The target was a bacterial DUF374 domain-containing protein.

Target sequence: MFKKLRRIATVRLGGSMIYYLALIYSMTFRLKVINDVEWINHLEQGGRVLIGCWHQQFFIGLRLFLRYRKYPTCVMISKSTDGDIVSRVAEAAHVFPVRGSSSRNGGPALKEMISRLQQGCIAGHLLDGPRGPAGIVKAGVIALASGAGAAIAPAYVTANRAWYARSWDKYMVPKPFACVTVTFCPLMKLPPTKDNKDFEEQRQLLENTLQPHLKR

Starting minibinder sequence: SHSFILAIKMFLNLISMIILAFILDDRERERERRGDDDEEDREIDDELEEIFLERIDEFVGYMRRFFFDDDE

Folding the sequences together gives this model.
Amino acid sequence: MFKKLRRIATVRLGGSMIYYLALIYSMTFRLKVINDVEWINHLEQGGRVLIGCWHQQFFIGLRLFLRYRKYPTCVMISKSTDGDIVSRVAEAAHVFPVRGSSSRNGGPALKEMISRLQQGCIAGHLLDGPRGPAGIVKAGVIALASGAGAAIAPAYVTANRAWYARSWDKYMVPKPFACVTVTFCPLMKLPPTKDNKDFEEQRQLLENTLQPHLKR
Amino acid sequence: SHSFILAIKMFLNLISMIILAFILDDRERERERRGDDDEEDREIDDELEEIFLERIDEFVGYMRRFFFDDDE
């Protein structure tokens, strides 16, 4: 029992330290948010919202979790050992980690994400997934939003001064004190349907909306 | 345990990234303020930037494992 408690406390502390270190750096950014009123109004009127962005631009998510902390937020995190630590990082950010995968196959994690969206949580989602390819919206996000009756709030992030990694996603790290702008696109309200043909049209619409804002 | 070791590696990688980011930004601002363009300073900054980019790539590698791992 004490070994388990010590291990849990150590991983929880490590997750918290990682969170605060990254948050402190992100606090140097001059954050500007454009057009968040539409999805906030939808949420406050009892609607359901999924916020989607590119993997490249996710670093600023830490500041957004803080900005919108009065709304319960959930994200889907891998069941893997790496996911254990990220779950503690998410918890330090007051974000509920739903462990599993996005699934067209209907796993328990998908059911939990849908349930949390129906209870008024915001869902955060990486549109091109953890392995890309960059700028290709995964079909799972459309399936999740459709299954939950959630509108999608597409978001992109720009910075006036940033480094871009050599990784597949050209991961953006804004420079200290950079001006970082988060822009929300018009809310996408999915039709309440089981028509699978519409899924590809909605996937392409979301992809086409955000792809011009992906740095190559 | 594996999770503890991973957490330490991620923390050290992140702190190295942040330190290098501030060093690089401070050196860039100082060069702009003075108007200097010394070849030796540029070589140092290029090496520091290379290390920094490697740390970002490592960070992205850890972050990739956060979502939809191979065991999903």
């Amino acid at each position: 029992m004490f070994k388990k408690l010590r291990r849990i406390a150590t991983v929880r502390l490590g997750g918290s330290m990682i969170y605060y270190l990254a948050l402190i750096y992100s606090m140097t950014f001059r954050l500007k948010v454009i057009n968040d009123v539409e999805w906030i109004n939808h949420l406050e009127q009892g609607g359901r919202v999924l916020i989607g962005c590119w993997h490249q631009q996710f670093f600023i998510g830490l500041r957004l979790f803080l900005r919108y902390r009065k709304y319960p937020t959930c994200v889907m995190i891998s069941k893997s050992t790496d996911g254990d630590i990220v779950s503690r990082v998410a918890e330090a950010a007051h974000v509920f980690p739903v462990r599993g995968s996005s699934s067209r196959n209907g796993g328990p994690a998908l059911k939990e994400m849908i349930s949390r969206l129906q209870q008024g949580c915001i869902a955060g989602h990486l549109l091109d997934g953890p392995r890309g390819p960059a700028g290709i919206v995964k079909a799972g996000v459309i399936a999740l939003a459709s299954g939950a009756g959630a509108a999608i709030a597409p978001a992109y992030v720009t910075a006036n001064r940033a480094w871009y990694a050599r990784s597949w996603d050209k991961y953006m790290v804004p420079k200290p004190f950079a001006c970082v702008t988060v822009t929300f696109c018009p809310l996408m309200k999915l039709p309440p349907t089981k028509d699978n043909k519409d899924f590809e049209e909605q996937r392409q619409l979301l992809e086409n909306t955000l792809q011009p804002h992906l740095k190559r | 345990s594996h999770s503890f070791i991973l957490a330490i590696k991620m923390f050290l990688n992140l702190i190295s990234m942040i330190i290098l980011a501030f060093i690089l930004d401070d050196r860039e601002r100082e060069r702009e303020r003075r108007g200097d363009d010394d070849e030796e300073d540029r070589e140092i900054d290029d090496e520091l930037e290379e290390i920094f980019l490697e740390r970002i790539d490592e960070f992205v590698g850890y972050m990739r494992r956060f979502f939809f791992d191979d065991d999903e």

Nothing was measured at the bench: all structures and effects on binding described here were computed predictions.

## Design 1: Glu50

Changing binder glutamate 50 to leucine left the predicted hold on the target looser than that of the starting design, which served as the baseline. Glu50, in helix 2, had formed a salt bridge with target Arg166. Leucine has no charge to pair with arginine, a plausible reason for the loss, although the variant could not be placed reliably on the target.

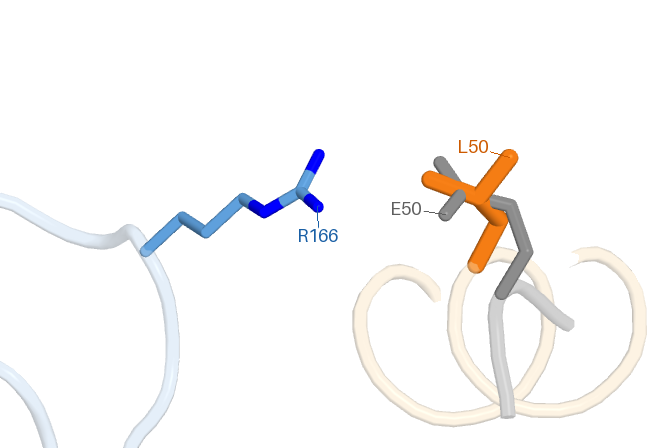
Glutamate 50 to leucine beside target Arg166, with the old side chain gray, the new one orange and target residues blue. The close-ups each come from a single predicted structure, whose polar contacts are dashed; the text follows the consensus of the predictions, so the two can differ.

## Design 2: Val60

With valine 60 changed to aspartate on the binder, predicted binding fell far below the baseline. This helix 2 valine had rested against target Ser167 and Tyr171. No dependable structure emerged, but burying a charge in a spot suited to a small nonpolar group was probably costly.

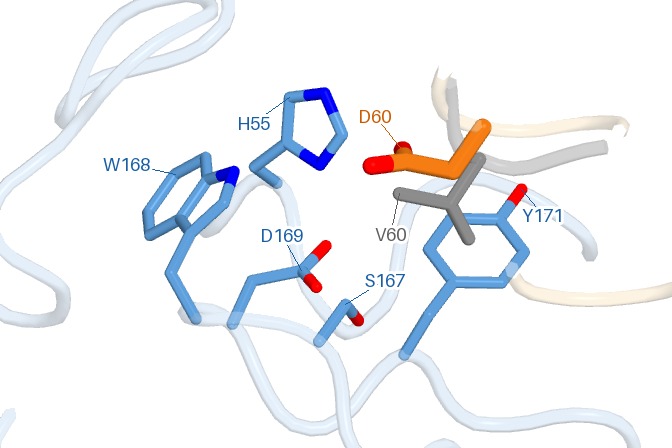
Valine 60 to aspartate, overlaid on the baseline pose, near target Ser167, Asp169 and Tyr171.

## Design 3: Asp69

Changing binder aspartate 69 to glycine was predicted to be a setback. This loop residue had only grazed target Arg131, and the variant's placement was uncertain, so the contacts did not explain the decline.

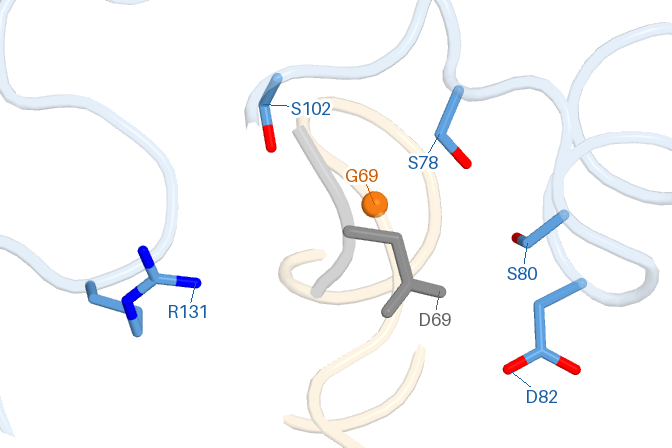
Aspartate 69 to glycine, with target Ser78, Ser102 and Arg131.

## Design 4: Ile56

Owing to the change of binder isoleucine 56 to phenylalanine, the modelled complex weakened greatly. Ile56 had nestled from helix 2 against target Ala165 and Val173. The rigid aromatic ring may have been too large for that space, though there was no trustworthy pose to confirm it.

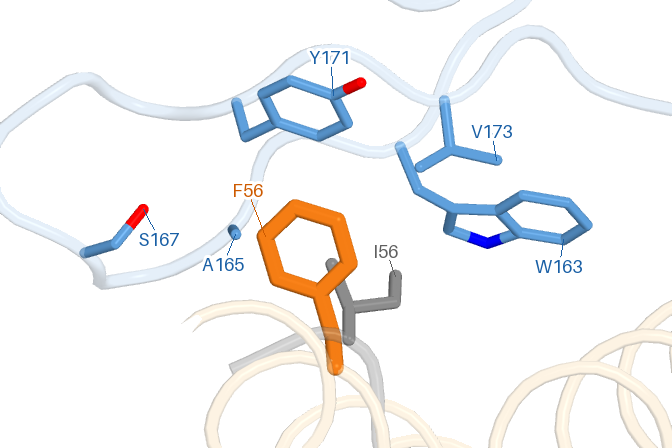
Isoleucine 56 to phenylalanine, overlaid on the baseline pose, near target Trp163, Ala165 and Val173.

## Design 5: Ser3

The binder with serine 3 changed to lysine underperformed the baseline in the predictions. Early in helix 1, Ser3 had lightly brushed target Val11, Thr81, Asp84 and Ile85. Such faint contacts, with no reliable arrangement for the variant, left the cause unclear.

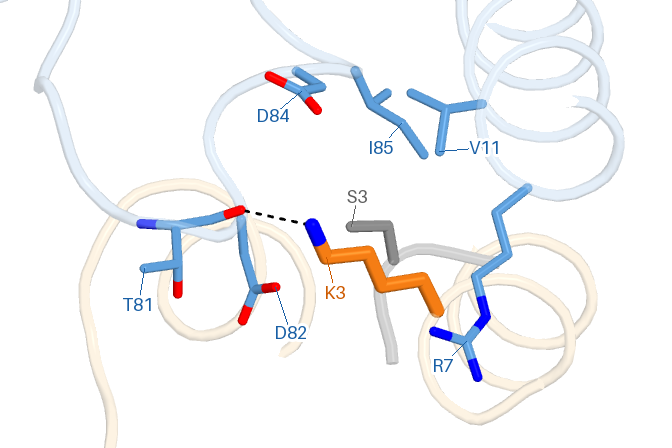
Serine 3 to lysine, with target Arg7, Val11, Thr81, Asp84 and Ile85.

## Design 6: Leu24

Changing binder leucine 24 to phenylalanine left the computed grip much looser than the baseline's. Leu24, in helix 1, had leaned on target Trp163. Aromatic rings can stack, but only given room and the proper angle, and these may have been lacking here. How the variant would sit remained unresolved.

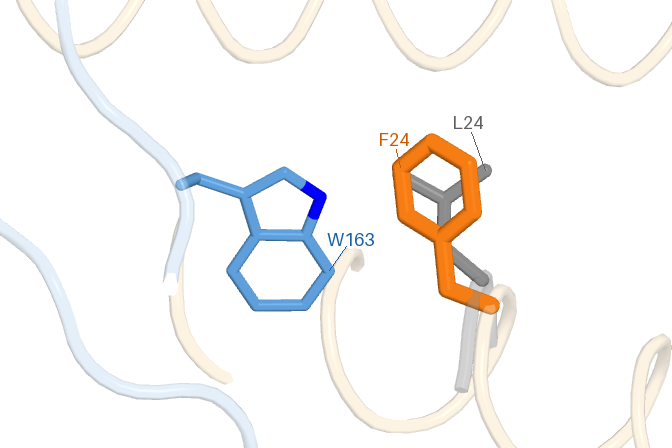
Leucine 24 to phenylalanine, overlaid on the baseline pose, beside target Trp163.

## Design 7: Ala21

With alanine 21 changed to leucine on the binder, expected binding dropped sharply, and the starting design remained the baseline. The methyl group of this helix 1 alanine had tucked against target Tyr25 and Trp163. The variant found no convincing fit, suggesting that a larger side chain could wedge the surfaces apart.

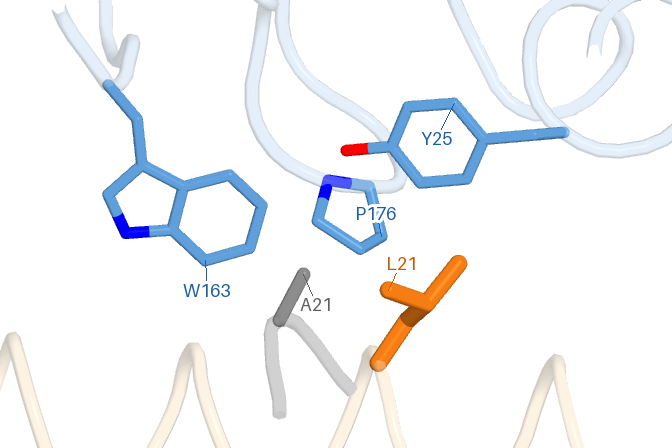
Alanine 21 to leucine, with target Tyr25, Trp163 and Pro176.

## Design 8: Leu53

Changing binder leucine 53 to glutamine was predicted to be a large improvement. Leu53, in helix 2, had lain against target Arg166. Glutamine kept that contact and added a hydrogen bond to the arginine's backbone, while binder Asp57 lost its own bond to that backbone. An amide, able to both donate and accept hydrogen bonds, probably suited this polar edge better than a hydrocarbon. This design became the baseline.

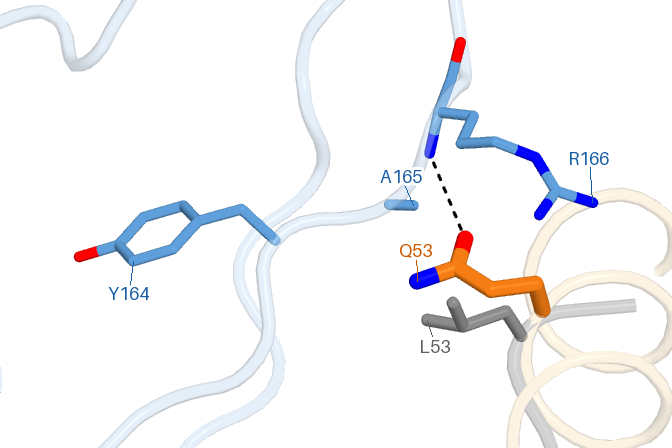
Leucine 53 to glutamine, with target Tyr164, Ala165 and Arg166.

## Design 9: Ile56

Owing to the change of binder isoleucine 56 to leucine, the modelled complex strengthened. Leucine retained the contacts with target Ala165 and Val173 and also reached Trp163 and Tyr164. It has the same volume as isoleucine but branches farther from the backbone, so a new shape may have helped where phenylalanine's bulk had hurt.

Among other shifts, binder Glu49 gained a hydrogen bond to target Trp163, and binder Gln53 lost its bond to the backbone of target Arg166. Leu56 joined Gln53 in the baseline.

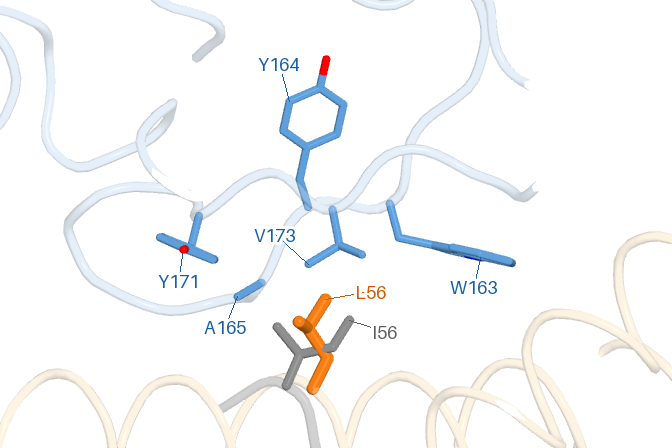
Isoleucine 56 to leucine, with target Trp163, Tyr164, Ala165 and Val173.

## Design 10: Glu28

The binder with glutamate 28 changed to alanine roughly matched the baseline in predicted binding. Glu28, in helix 1, had formed a salt bridge with target Lys175, whereas alanine made no lasting contact. The bridge may have been worth little, as is common when water competes for the charges, or packing gained elsewhere may have offset its loss. The substitution was not kept.

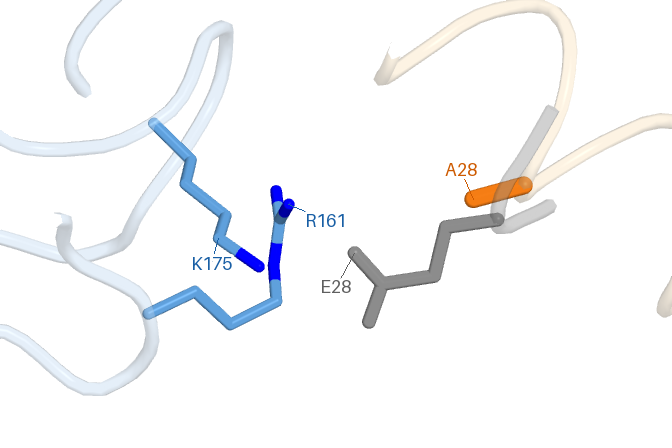
Glutamate 28 to alanine, with target Arg161 and Lys175.

## Design 11: Phe68

Changing binder phenylalanine 68 to methionine left the predicted hold about as it was. In the baseline, this loop residue had touched target Leu126 and Pro130, while methionine met target Met76, Gly100 and Ala109 instead. The loop seemed to trade one patch for another of similar value, and the baseline kept Phe68.

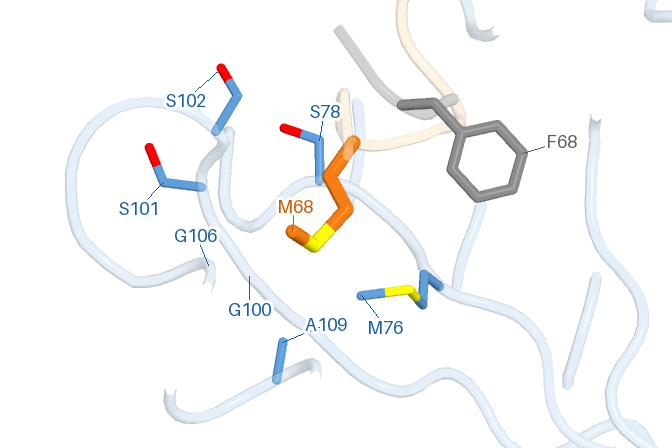
Phenylalanine 68 to methionine, with target Met76, Gly100 and Ala109.

## Design 12: Glu49

With glutamate 49 changed to phenylalanine on the binder, computed binding went down. At this helix 2 position, a hydrogen bond to target Trp163 gave way to nonpolar contact with the same residue, and binder Leu56 lost touch with target Trp163 and Tyr164. New packing, here and elsewhere, apparently failed to repay those losses, so Glu49 stayed.

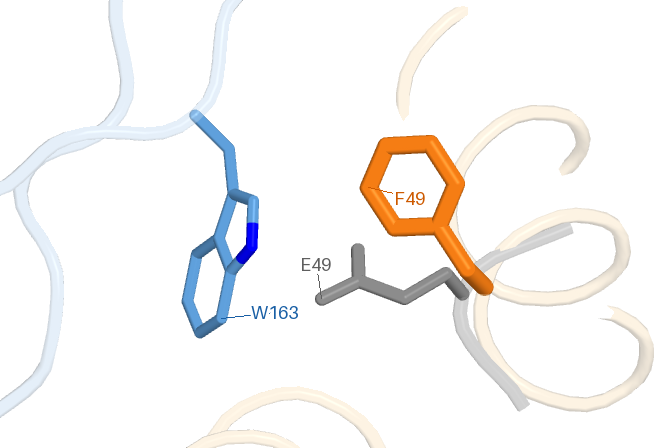
Glutamate 49 to phenylalanine beside target Trp163.

## Design 13: Phe22

Changing binder phenylalanine 22 to tyrosine was likely a setback, according to the prediction. Phe22, in helix 1, had sat against target Tyr25, Pro176 and Phe177, and tyrosine lost the contact with Phe177. Its added hydroxyl may have been unwelcome in this largely nonpolar corner. The baseline was unchanged.

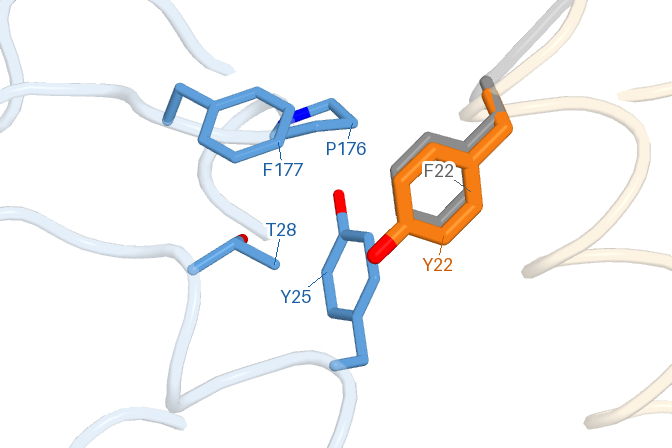
Phenylalanine 22 to tyrosine, with target Tyr25, Pro176 and Phe177.

## Design 14: Phe66

Owing to the change of binder phenylalanine 66 to alanine, the predicted complex grew stronger. Late in helix 2, alanine preserved the backbone-to-backbone hydrogen bond with target Ser78 and the contacts with target Asp82 and Val86, and its backbone made a further bond to Ser78.

Removing the ring may have let the helices settle differently: binder Leu6 now reached target Thr81, and binder Met10 reached target Asp82 and Ile85, although binder Leu56 drew away from target Trp163, Tyr164 and Val173. Ala66 was carried into the baseline.

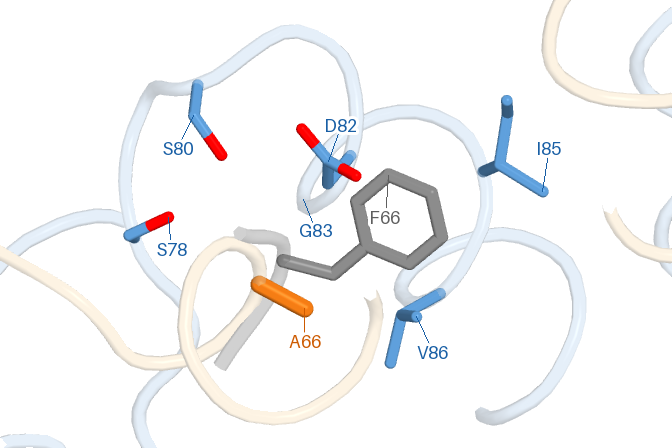
Phenylalanine 66 to alanine, with target Ser78, Asp82 and Val86.

## Design 15: Phe52

The binder with phenylalanine 52 changed to asparagine fell far short of the baseline in predicted binding. The helix 2 ring had pressed against target Trp163, which the small, polar asparagine scarcely reached. The binder also shifted on the target, rearranging contacts along helix 1, which suggested that the ring had helped anchor the whole pose. Phe52 was retained.

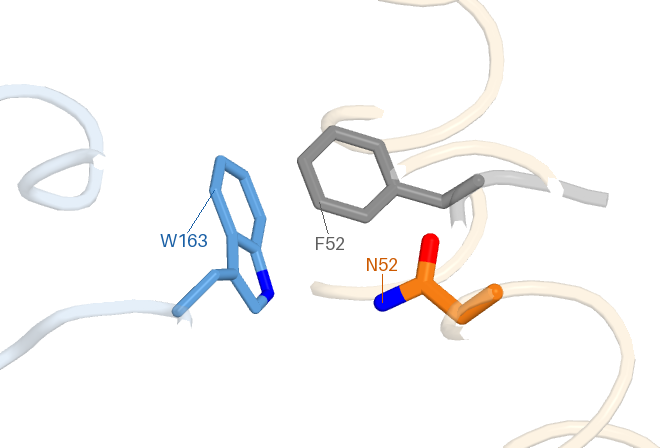
Phenylalanine 52 to asparagine beside target Trp163.

## What the predictions favored

The best design overall combined leucine 53 to glutamine, isoleucine 56 to leucine and phenylalanine 66 to alanine. It ranked far above the start in predicted binding, with a confidently modelled interface.

Final sequence: SHSFILAIKMFLNLISMIILAFILDDRERERERRGDDDEEDREIDDELEEIFQERLDEFVGYMRRAFFDDDE

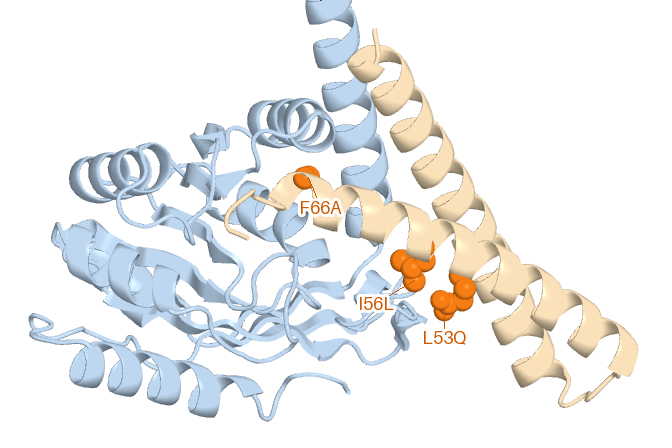
The whole final complex, with the target pale blue, the binder pale orange and the side chains that differ from the start as orange spheres.

The favored interface was largely nonpolar. Binder Met10, Phe11, Leu14 and Ile18 lined the target helix bearing Ile18, Leu21 and Tyr25, while binder Phe59 and Phe67 met target Phe59 and Phe58 respectively, though none of these positions was varied. Around target Trp163, the predictions favored a binder with a small alanine at 21, leucine at 24 and an aromatic ring at 52. They also preferred phenylalanine at binder position 22, leucine at 56, valine at 60 and a small side chain at 66, where the backbone did the hydrogen bonding.

Polar side chains were favored where they had specific partners: binder Glu49 with target Trp163, binder Glu50 with target Arg166, and binder Gln53 with the target backbone, at Tyr164 in the final model. Binder positions 28 and 68 tolerated the substitutions tried.

The predictions argued against adding bulk at binder positions 21, 24 or 56, adding polarity or charge at 22, 52 or 60, and making 49 or 50 hydrophobic. For less clear reasons, they also disfavored lysine at 3 and glycine at 69.